Designing a minibinder against a trypanosomal rhodanese-domain protein

The target is a rhodanese domain-containing protein from Trypanosoma.

Target sequence: MGQSTSYEELDRKRALNKFHMAALLKSKRSGKSENTFIVDVRDAFEVKRYGTIPFSVHIPSSEVRSAFRMSPTAFETKYKIRMPQASDKIVFFDQRHGRAATAVDVVEALGYRAATYFADGYNEWSKFTQGEQEEDL

Starting binder sequence: SMERHLNAAVVASIYMSPAAALRRIARKFRLSPDEQRELKRRFTPERREMNRFARAHFGDDAGDDDD

Co-folded model of the target and the binder:
């Protein structure tokens, strides 16, 4: 059976749901929560095709290890935000959750102490945010 | 479904006050008075839990949005 099952089971207590993500977005719109980073680890074509969550930075899962080993200057140049410090909160998300959970493990091994993931994923986020728009028609 | 209306109200509340979010959803989905009361009853504890979560995890002082 798939390796993703063990990651789901291991980290569910720390994972965020869609309501937690909404709370984070509300906070960021108020100009707060500057030390919490939202990272989209999906492939570039997924981001282009489906869009992303507001305030997120796109770092494909294949780049996560190298990205979080960069100098702060290189990171900021490439991703257009400051590099998170080891104590900053980082919320990874994926289309579902497997790549996001793996990204948490990767940055924890690099010394990041407050990484978690959005367990519902972009699939659920898009349903959660789009139901309002579909009723407009 | 009331779940869809609740989700829409939560999403709207990212961008506007809780009271404005409830009015927007009531108008958008043409909710009856009974549905509006039920929506508010469900939304209020969700909003309060969202505010508690933000304070606990992001250092956010969002607890004053109880309208």
């Amino acid at each position: 059976m798939g390796q993703s099952t063990s990651y789901e089971e291991l980290d569910r207590k720390r994972a965020l749901n869609k309501f937690h993500m909404a709370a984070l977005l509300k906070s960021k719109r108020s100009g707060k929560s500057e030390n919490t980073f939202i990272v989209d680890v999906r492939d570039a074509f997924e981001v282009k095709r489906y869009g992303t969550i507001p305030f997120s930075v796109h770092i494909p899962s294949s780049e996560v290890r190298s990205a979080f080993r960069m100098s702060p200057t290189a990171f900021e140049t490439k991703y257009k935000i400051r590099m998170p410090q080891a104590s900053d909160k980082i919320v990874f998300f994926d289309q579902r959750h497997g790549r996001a959970a793996t990204a948490v493990d990767v940055v924890e091994a690099l010394g990041y102490r407050a990484a978690t993931y959005f367990a519902d994923g972009y699939n659920e986020w898009s349903k959660f945010t789009q139901g309002e728009q579909e009723e407009d028609l | 479904s009331m779940e869809r209306h609740l989700n829409a109200a939560v999403v709207a509340s990212i961008y506007m006050s809780p009271a404005a979010a409830l009015r927007r959803i009531a108008r958008k989905f043409r909710l009856s008075p009974d549905e509006q009361r039920e929506l508010k009853r469900r939304f209020t504890p969700e909003r309060r839990e969202m505010n508690r979560f933000a304070r606990a995890h992001f250092g956010d002082d969002a607890g004053d949005d109880d309208d």

All structures and outcomes described here were computed by a structure prediction model; no binding was measured in an assay.

1. The first step put glutamate in place of Ile14, lysine in place of Tyr15 and leucine in place of Phe53 in the starting design. The interface with the target was predicted to be much less stable, so the start remained the best design so far. There, Ile14 and Tyr15 in the binder's first helix lay against the target's Ala22 and Leu25, and Arg29, respectively. Phe53, in the third helix, covered the target's Leu16 and His20. The altered binder had no reliably predicted placement, so its new contacts cannot be read. An acid facing the apolar Ala22 and Leu25 is a likely contributor, though the three changes came together.

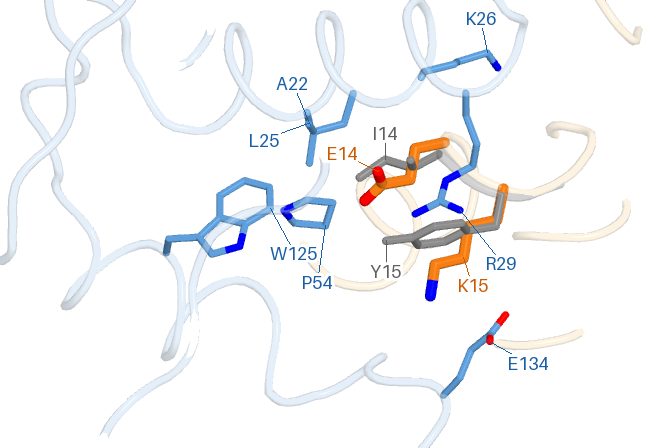
Glutamate in place of Ile14 and lysine in place of Tyr15, with the old side chains gray, the new ones orange and the target's Ala22, Leu25, Lys26, Arg29, Pro54, Trp125 and Glu134 blue. Dashes in these pictures mark polar contacts in a single prediction; the discussion ignores those that don't recur across predictions.

2. This step placed lysine at Ser13, glutamate at Tyr15 and methionine at Arg24. Seemingly, the variant's predicted affinity for the target was far lower than that of the best design so far, which stayed unchanged. Position 13 kept its backbone hydrogen bond to the target's Lys26, and Glu15 gained a salt bridge with the target's Arg29. In the second helix, however, Arg24 had paired with the target's Glu132, and uncharged Met24 made no steady contact. Losing that charge pair may have mattered, but the whole binder also shifted, and no single change can be blamed.

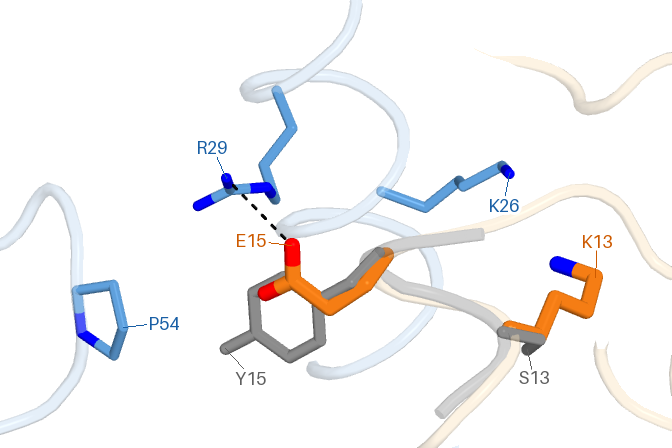
Lysine in place of Ser13 and glutamate in place of Tyr15, shown with the target's Lys26, Arg29 and Pro54.

3. Here leucine took the place of His57, and aspartate that of Ala62. Following these changes, the binder was predicted to bind the target about as tightly as the best design so far, which was kept. His57, near the end of the third helix, had used its backbone to hydrogen-bond the target's Lys89; Leu57 only grazed Lys89 and Leu16. Position 62, in the tail, touched nothing steadily either way. Perhaps the contact at 57 contributed little, since its loss carried no clear penalty.

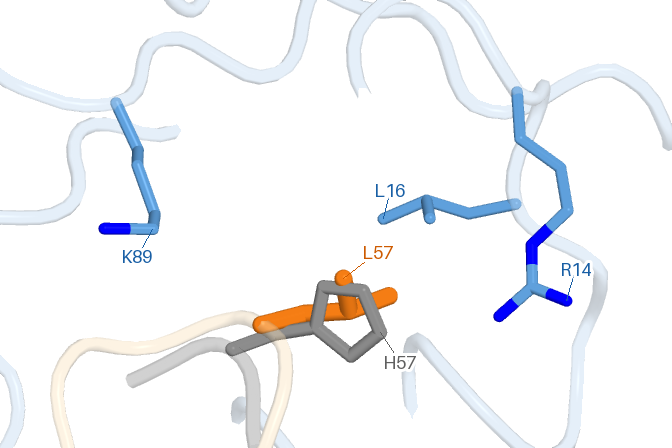
Leucine in place of His57, shown with the target's Arg14, Leu16 and Lys89.

4. The next changes were proline in place of Arg4, aspartate in place of Arg24 and isoleucine in place of Phe53. Our calculations indicated that together they strongly disfavored complex formation with the target, and the starting design was retained. Position 4 had no steady contact before or after. Arg24 lost its salt bridge with the target's Glu132, and Ile53 kept His20 but not Leu16. The binder shifted, and Ser13 lost its backbone bond to Lys26. Aspartate near Glu132 would set like charges close together, a plausible part of the large drop.

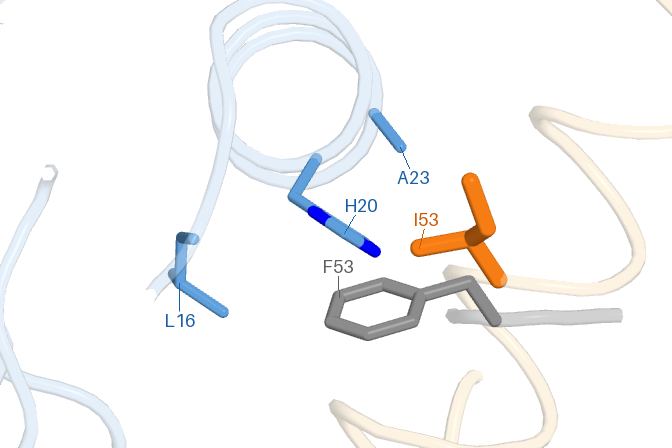
Isoleucine in place of Phe53, shown with the target's Leu16, His20 and Ala23.

5. Alanine replaced Val11, and asparagine replaced Phe58. The variant was one to drop: it was predicted to bind the target worse, and the best design so far did not change. In the first helix, Ala11 still met the target's Phe128 and Thr129 and also reached Glu132. At the end of the third helix, Phe58 had rested on Leu24 and Thr36; Asn58 instead formed hydrogen bonds to Ser33 and Thr36. Exchanging an aromatic ring for a small polar group probably gave up apolar contact that the new hydrogen bonds did not repay.

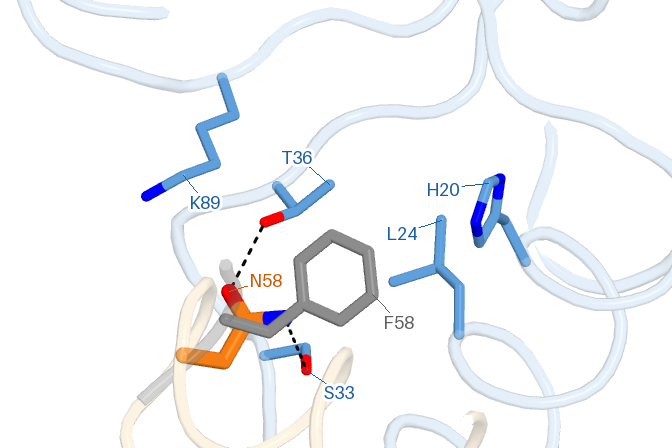
Asparagine in place of Phe58, shown with the target's His20, Leu24, Ser33, Thr36 and Lys89.

6. Three changes followed: valine in place of Ala8, tyrosine in place of Phe29 and serine in place of Asp61. The variant, set against the best design so far, was predicted to be a weaker binder of the target, and was not carried forward. Val8 filled out a slight touch on the target's Glu132, Tyr29 brushed the same residue, and the binder's Arg4 gained a hydrogen bond to Gln130. Meanwhile Met50 lost Phe19, Phe53 lost Leu16, and Ser61 no longer reached Lys32. The lost apolar contacts may have outweighed the gains near Glu132.

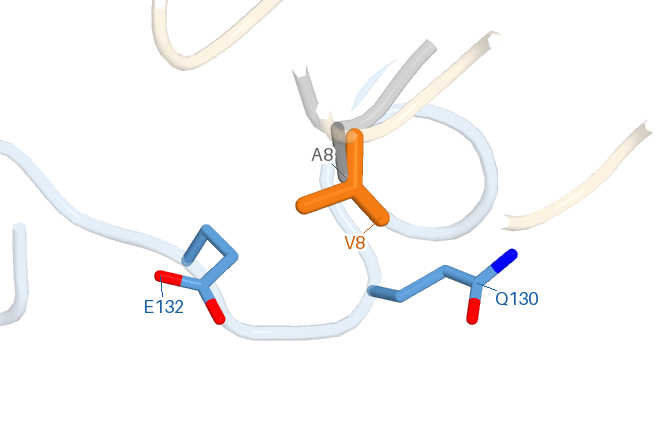
Valine in place of Ala8, shown with the target's Gln130 and Glu132.

7. In this step glutamine stood in place of Asn7 and alanine in place of Val10, both in the first helix. The interface with the target was predicted to be much less stable, leaving the starting design as the best so far. The contacted residues barely changed: Gln7 still met the target's Phe128, and Ala10 still met Phe19 and Phe128. Alanine is smaller than valine, so it probably covered less of those two rings, but the contacts alone do not account for so large a drop.

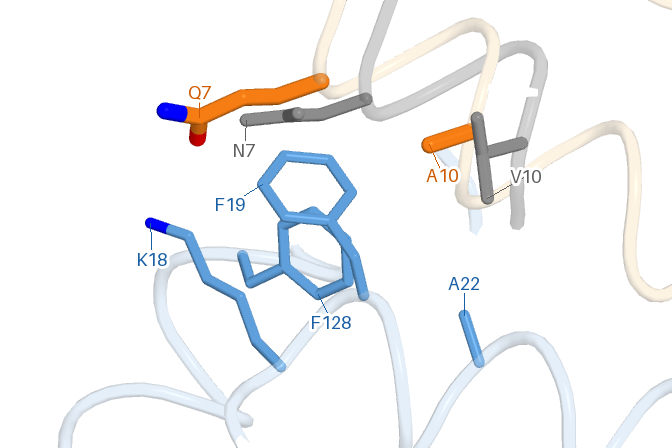
Glutamine in place of Asn7 and alanine in place of Val10, shown with the target's Lys18, Phe19, Ala22 and Phe128.

8. Tryptophan was placed at Asn7 and glutamine at Ile14. Seemingly, the variant's affinity for the target was far lower than that of the best design so far, again only by prediction, and the start was kept. Asn7 had lain against the target's Phe128, and Ile14 against Ala22 and Leu25. With both replaced, no trustworthy placement emerged, so neither new side chain can be assigned a contact. Polar glutamine is a poor match for Ala22 and Leu25, which may explain part of the loss; the effect of the bulky tryptophan cannot be separated.

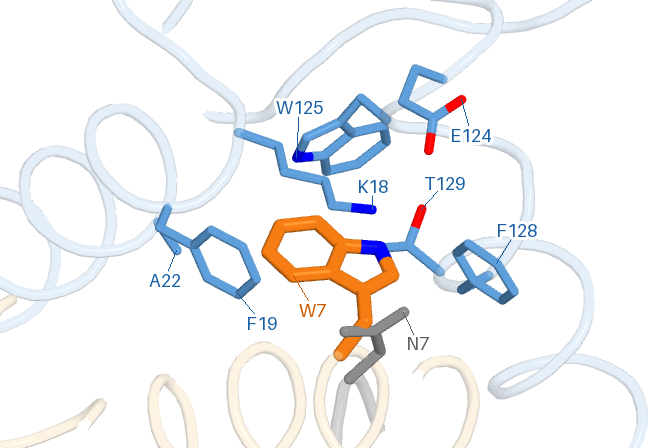
Tryptophan in place of Asn7, shown with the target's Lys18, Phe19, Ala22, Glu124, Trp125, Phe128 and Thr129.

9. The changes were tyrosine in place of His5, glutamine in place of Glu46 and isoleucine in place of Ala54. Following them, the binder was predicted to bind the target more tightly, and it became the best design so far. Position 5 made no steady contact before or after. In the third helix, Gln46 settled against the target's Phe19, which Glu46 had only brushed, while Ile54 reached Ala23 and Ser27, where Ala54 had made no steady contact. The larger apolar side chain at 54 plausibly helped, though the three changes were not tested apart.

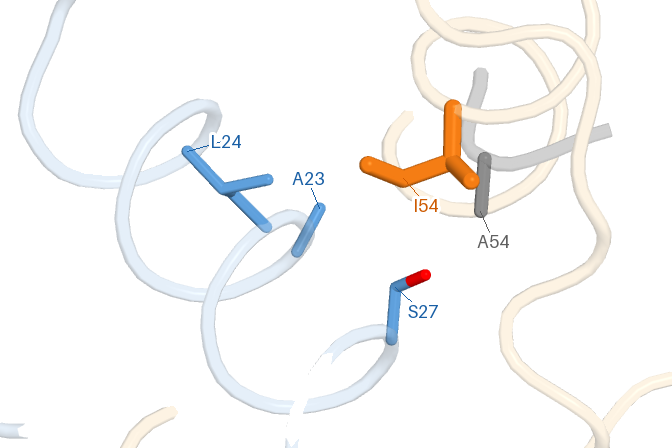
Isoleucine in place of Ala54, shown with the target's Ala23, Leu24 and Ser27.

10. Starting from that new best, glutamate replaced Arg23 and Gln46, and alanine replaced Ile54. Our calculations indicated that this disfavored complex formation with the target, so the design from step 9 was kept. Positions 46 and 54 were back to their original residues: Glu46 barely met the target's Phe19, and Ala54 lost Ala23 and Ser27. Position 23, in the second helix, had no steady contact in either form. The result fits a useful role for Gln46 and Ile54, with the caveat that the charge reversal at 23 came along.

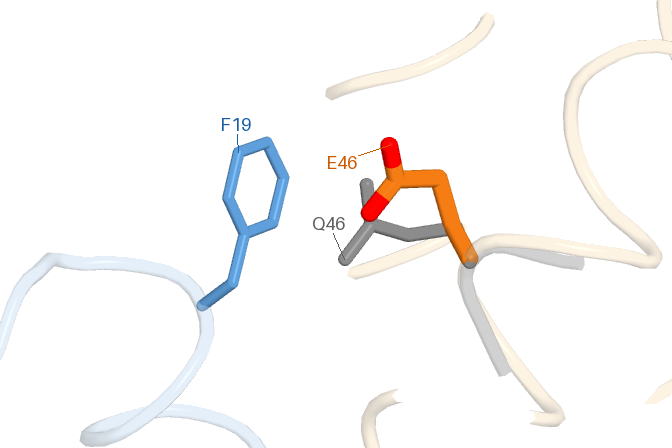
Glutamate in place of Gln46, shown with the target's Phe19.

11. Valine took the place of Ala12, leucine that of Ile25 and arginine that of Lys28. The variant showed no gain and no loss in predicted binding, and the best design so far stood. Val12 in the first helix gained contact with the target's Glu132 and Leu137. In the second helix, Leu25 lost a faint touch on Glu132, while Arg28 kept the salt bridge with Glu132 but not the side-chain hydrogen bond to the backbone of Gly131. Lysine and arginine are both positively charged, which probably explains why the pairing survived.

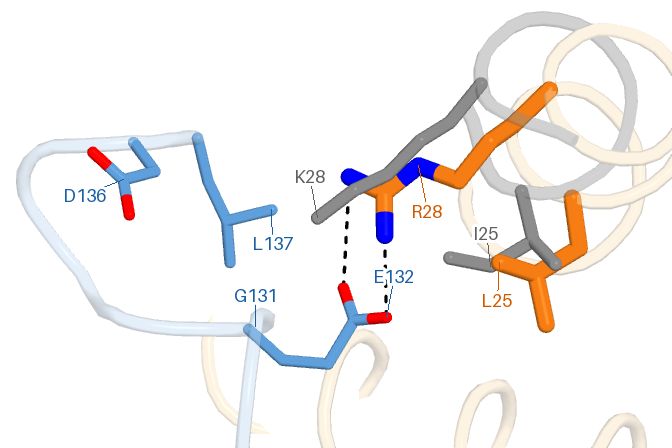
Leucine in place of Ile25 and arginine in place of Lys28, shown with the target's Gly131, Glu132, Asp136 and Leu137.

12. This step combined alanine in place of Val11 with glutamate in place of Ile14. The variant, set against the best design so far, was predicted to be a far weaker binder of the target, and the earlier design was retained. Val11 had covered the target's Phe128, Thr129 and Glu132; Ile14 had rested on Ala22 and Leu25 and formed a backbone hydrogen bond to Arg29. The altered binder could not be placed with confidence. A charged group in Ile14's apolar surroundings is again a likely contributor, though Val11 changed too.

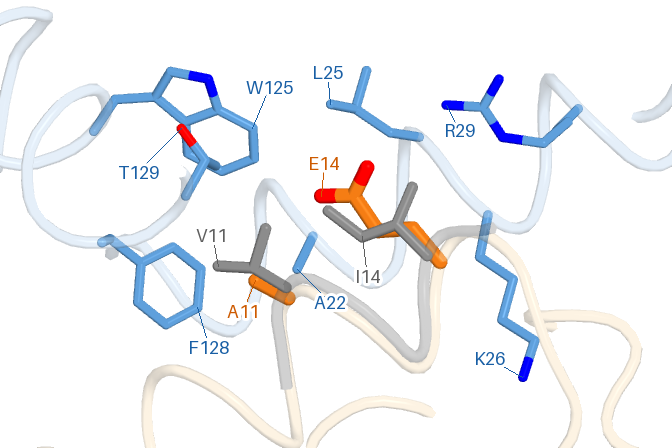
Alanine in place of Val11 and glutamate in place of Ile14, shown with the target's Ala22, Leu25, Lys26, Arg29, Trp125, Phe128 and Thr129.

13. Methionine was put in place of Tyr15, and alanine in place of Asp61. The interface with the target was predicted to be about as stable as before, and the best design so far was not replaced. Tyr15 had touched the target's Arg29, Glu134 and Leu137; Met15 kept Arg29 and Leu137 and met Asp136. In the tail, Ala61 lost a backbone hydrogen bond to Lys32. Methionine is long and flexible enough to cover much of the same surface, which may be why the aromatic ring was not missed.

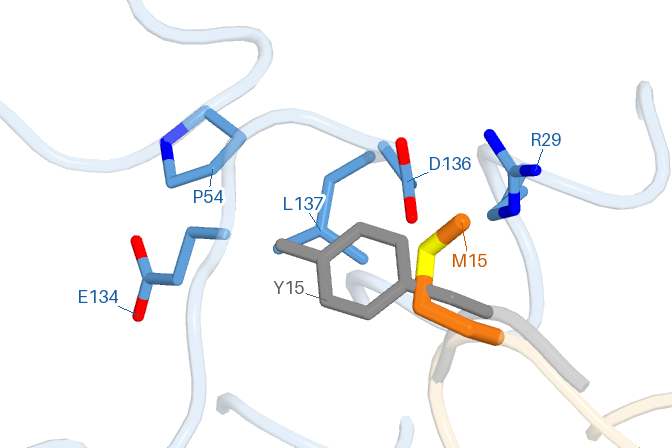
Methionine in place of Tyr15, shown with the target's Arg29, Pro54, Glu134, Asp136 and Leu137.

14. Leucine was introduced at both Val11 and Met16. Seemingly, the variant's predicted affinity for the target was far lower than that of the best design so far, which was kept. Leu11 still met the target's Phe128 and Thr129 but lost Glu132. At the end of the first helix, Met16 had touched Leu137, and Leu16 made no steady contact. Leucine is bulkier than valine and may have fitted less well at 11, but these modest contact losses do not fully explain the large drop.

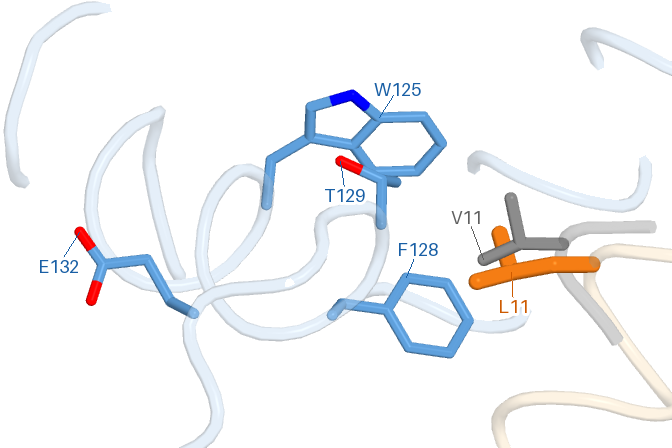
Leucine in place of Val11, shown with the target's Trp125, Phe128, Thr129 and Glu132.

15. The third helix received lysine in place of Gln46, phenylalanine in place of Met50 and glutamine in place of Ile54. Following these changes, the binder was predicted to bind the target much less tightly, so nothing was carried forward. Lys46 only skimmed the target's Phe19; Phe50 kept Ala23 but lost Phe19 and Ala22; Gln54 had only slight contact with Ala23 and Ser27. Apolar contact thinned along the helix, a likely reason for the drop, though the share of each change is unknown.

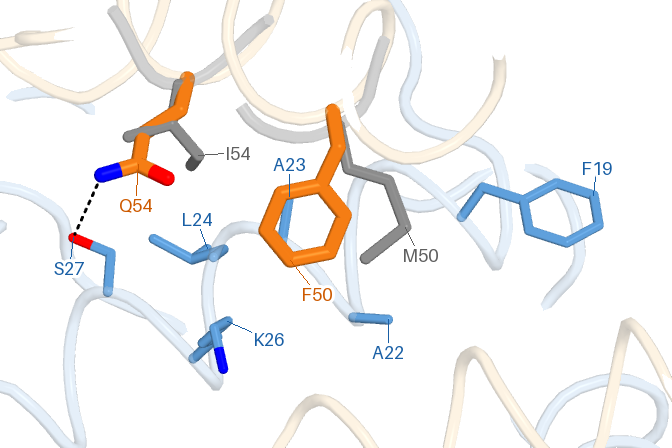
Phenylalanine in place of Met50 and glutamine in place of Ile54, shown with the target's Phe19, Ala22, Ala23, Leu24, Lys26 and Ser27.

16. Alanine replaced Ser13, and proline replaced Asp60. Our calculations indicated that the pair favored complex formation with the target, and this variant became the best design so far. Ala13 kept the backbone hydrogen bond to the target's Lys26, which does not depend on the serine side chain. Pro60, just after the third helix, gave up Asp60's contacts with Lys32 and Ser33. Elsewhere, Phe58 exchanged Leu24 for Leu16 and Val91, and Ala62 gained a backbone hydrogen bond to Ser27. Those gains may have helped, but other contacts were lost, and the cause remains uncertain.

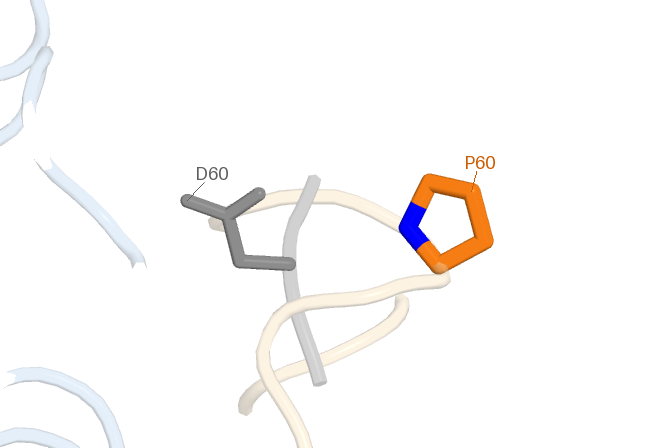
Proline in place of Asp60, with the old binder laid onto the new pose and no target residue close enough to be drawn.

17. From that design, arginine was put in place of Ala12, histidine in place of Arg24 and threonine in place of Phe53. The variant was one to drop, with much worse predicted binding, and the design from step 16 was kept. Arg12 formed salt bridges with the target's Glu132 and Asp136, and His24 stayed only near the acids. Thr53 held His20 but lost Leu16, and two backbone hydrogen bonds in the tail disappeared. Threonine is smaller and more polar than phenylalanine, so lost apolar cover may have outweighed the new charge pairs.

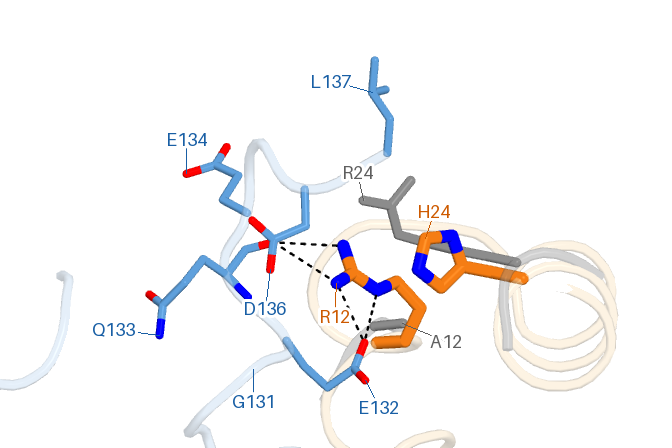
Arginine in place of Ala12 and histidine in place of Arg24, shown with the target's Gly131, Glu132, Gln133, Glu134, Asp136 and Leu137.

The overall best was the design from step 16, predicted to bind far better than the start. It carries Tyr5, Ala13, Gln46, Ile54 and Pro60.

Final binder sequence: SMERYLNAAVVAAIYMSPAAALRRIARKFRLSPDEQRELKRRFTPQRREMNRFIRAHFGPDAGDDDD

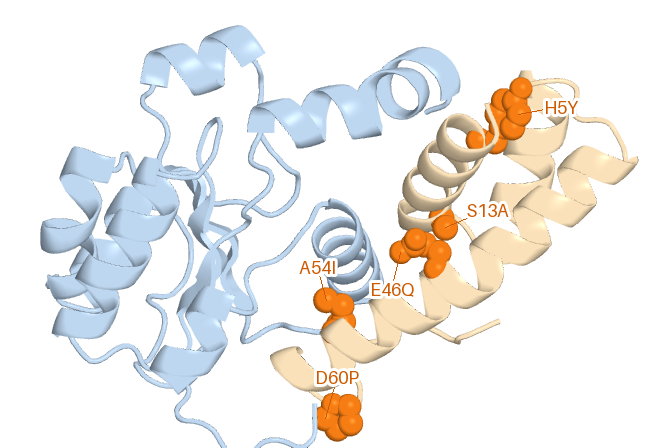
The whole final complex, with the target pale blue, the binder pale orange and the side chains that differ from the start as orange spheres.

The predictions favor a binder that covers this target with apolar side chains from its first and third helices. In the first, Val10 and Val11 meet Phe128, and Ile14 meets Ala22, Leu25 and Trp125. Every polar or charged replacement of Ile14 fell in a set with a large loss, as did trimming Val10; Val11 did no better as alanine or leucine. Position 15 accepted methionine, but lysine and glutamate appeared only in losing sets.

In the third helix, the predictions favor Phe53 over Leu16 and His20, Met50 against Phe19 and Ala23, Ile54 against Ala23 and Leu24, and an aromatic residue at 58. Uncharged Gln46 suits Phe19 better than glutamate or lysine did. A positive charge at 28 suits Glu132, but extra contacts with that acid did not ensure a gain. Backbone hydrogen bonds to Lys26, Ser27 and Lys32 complete the interface, and proline at 60 is compatible with them. Best avoided are charge or polarity at 14 and lost bulk at 53. Most changes were tested in company, so these remain leanings rather than rules.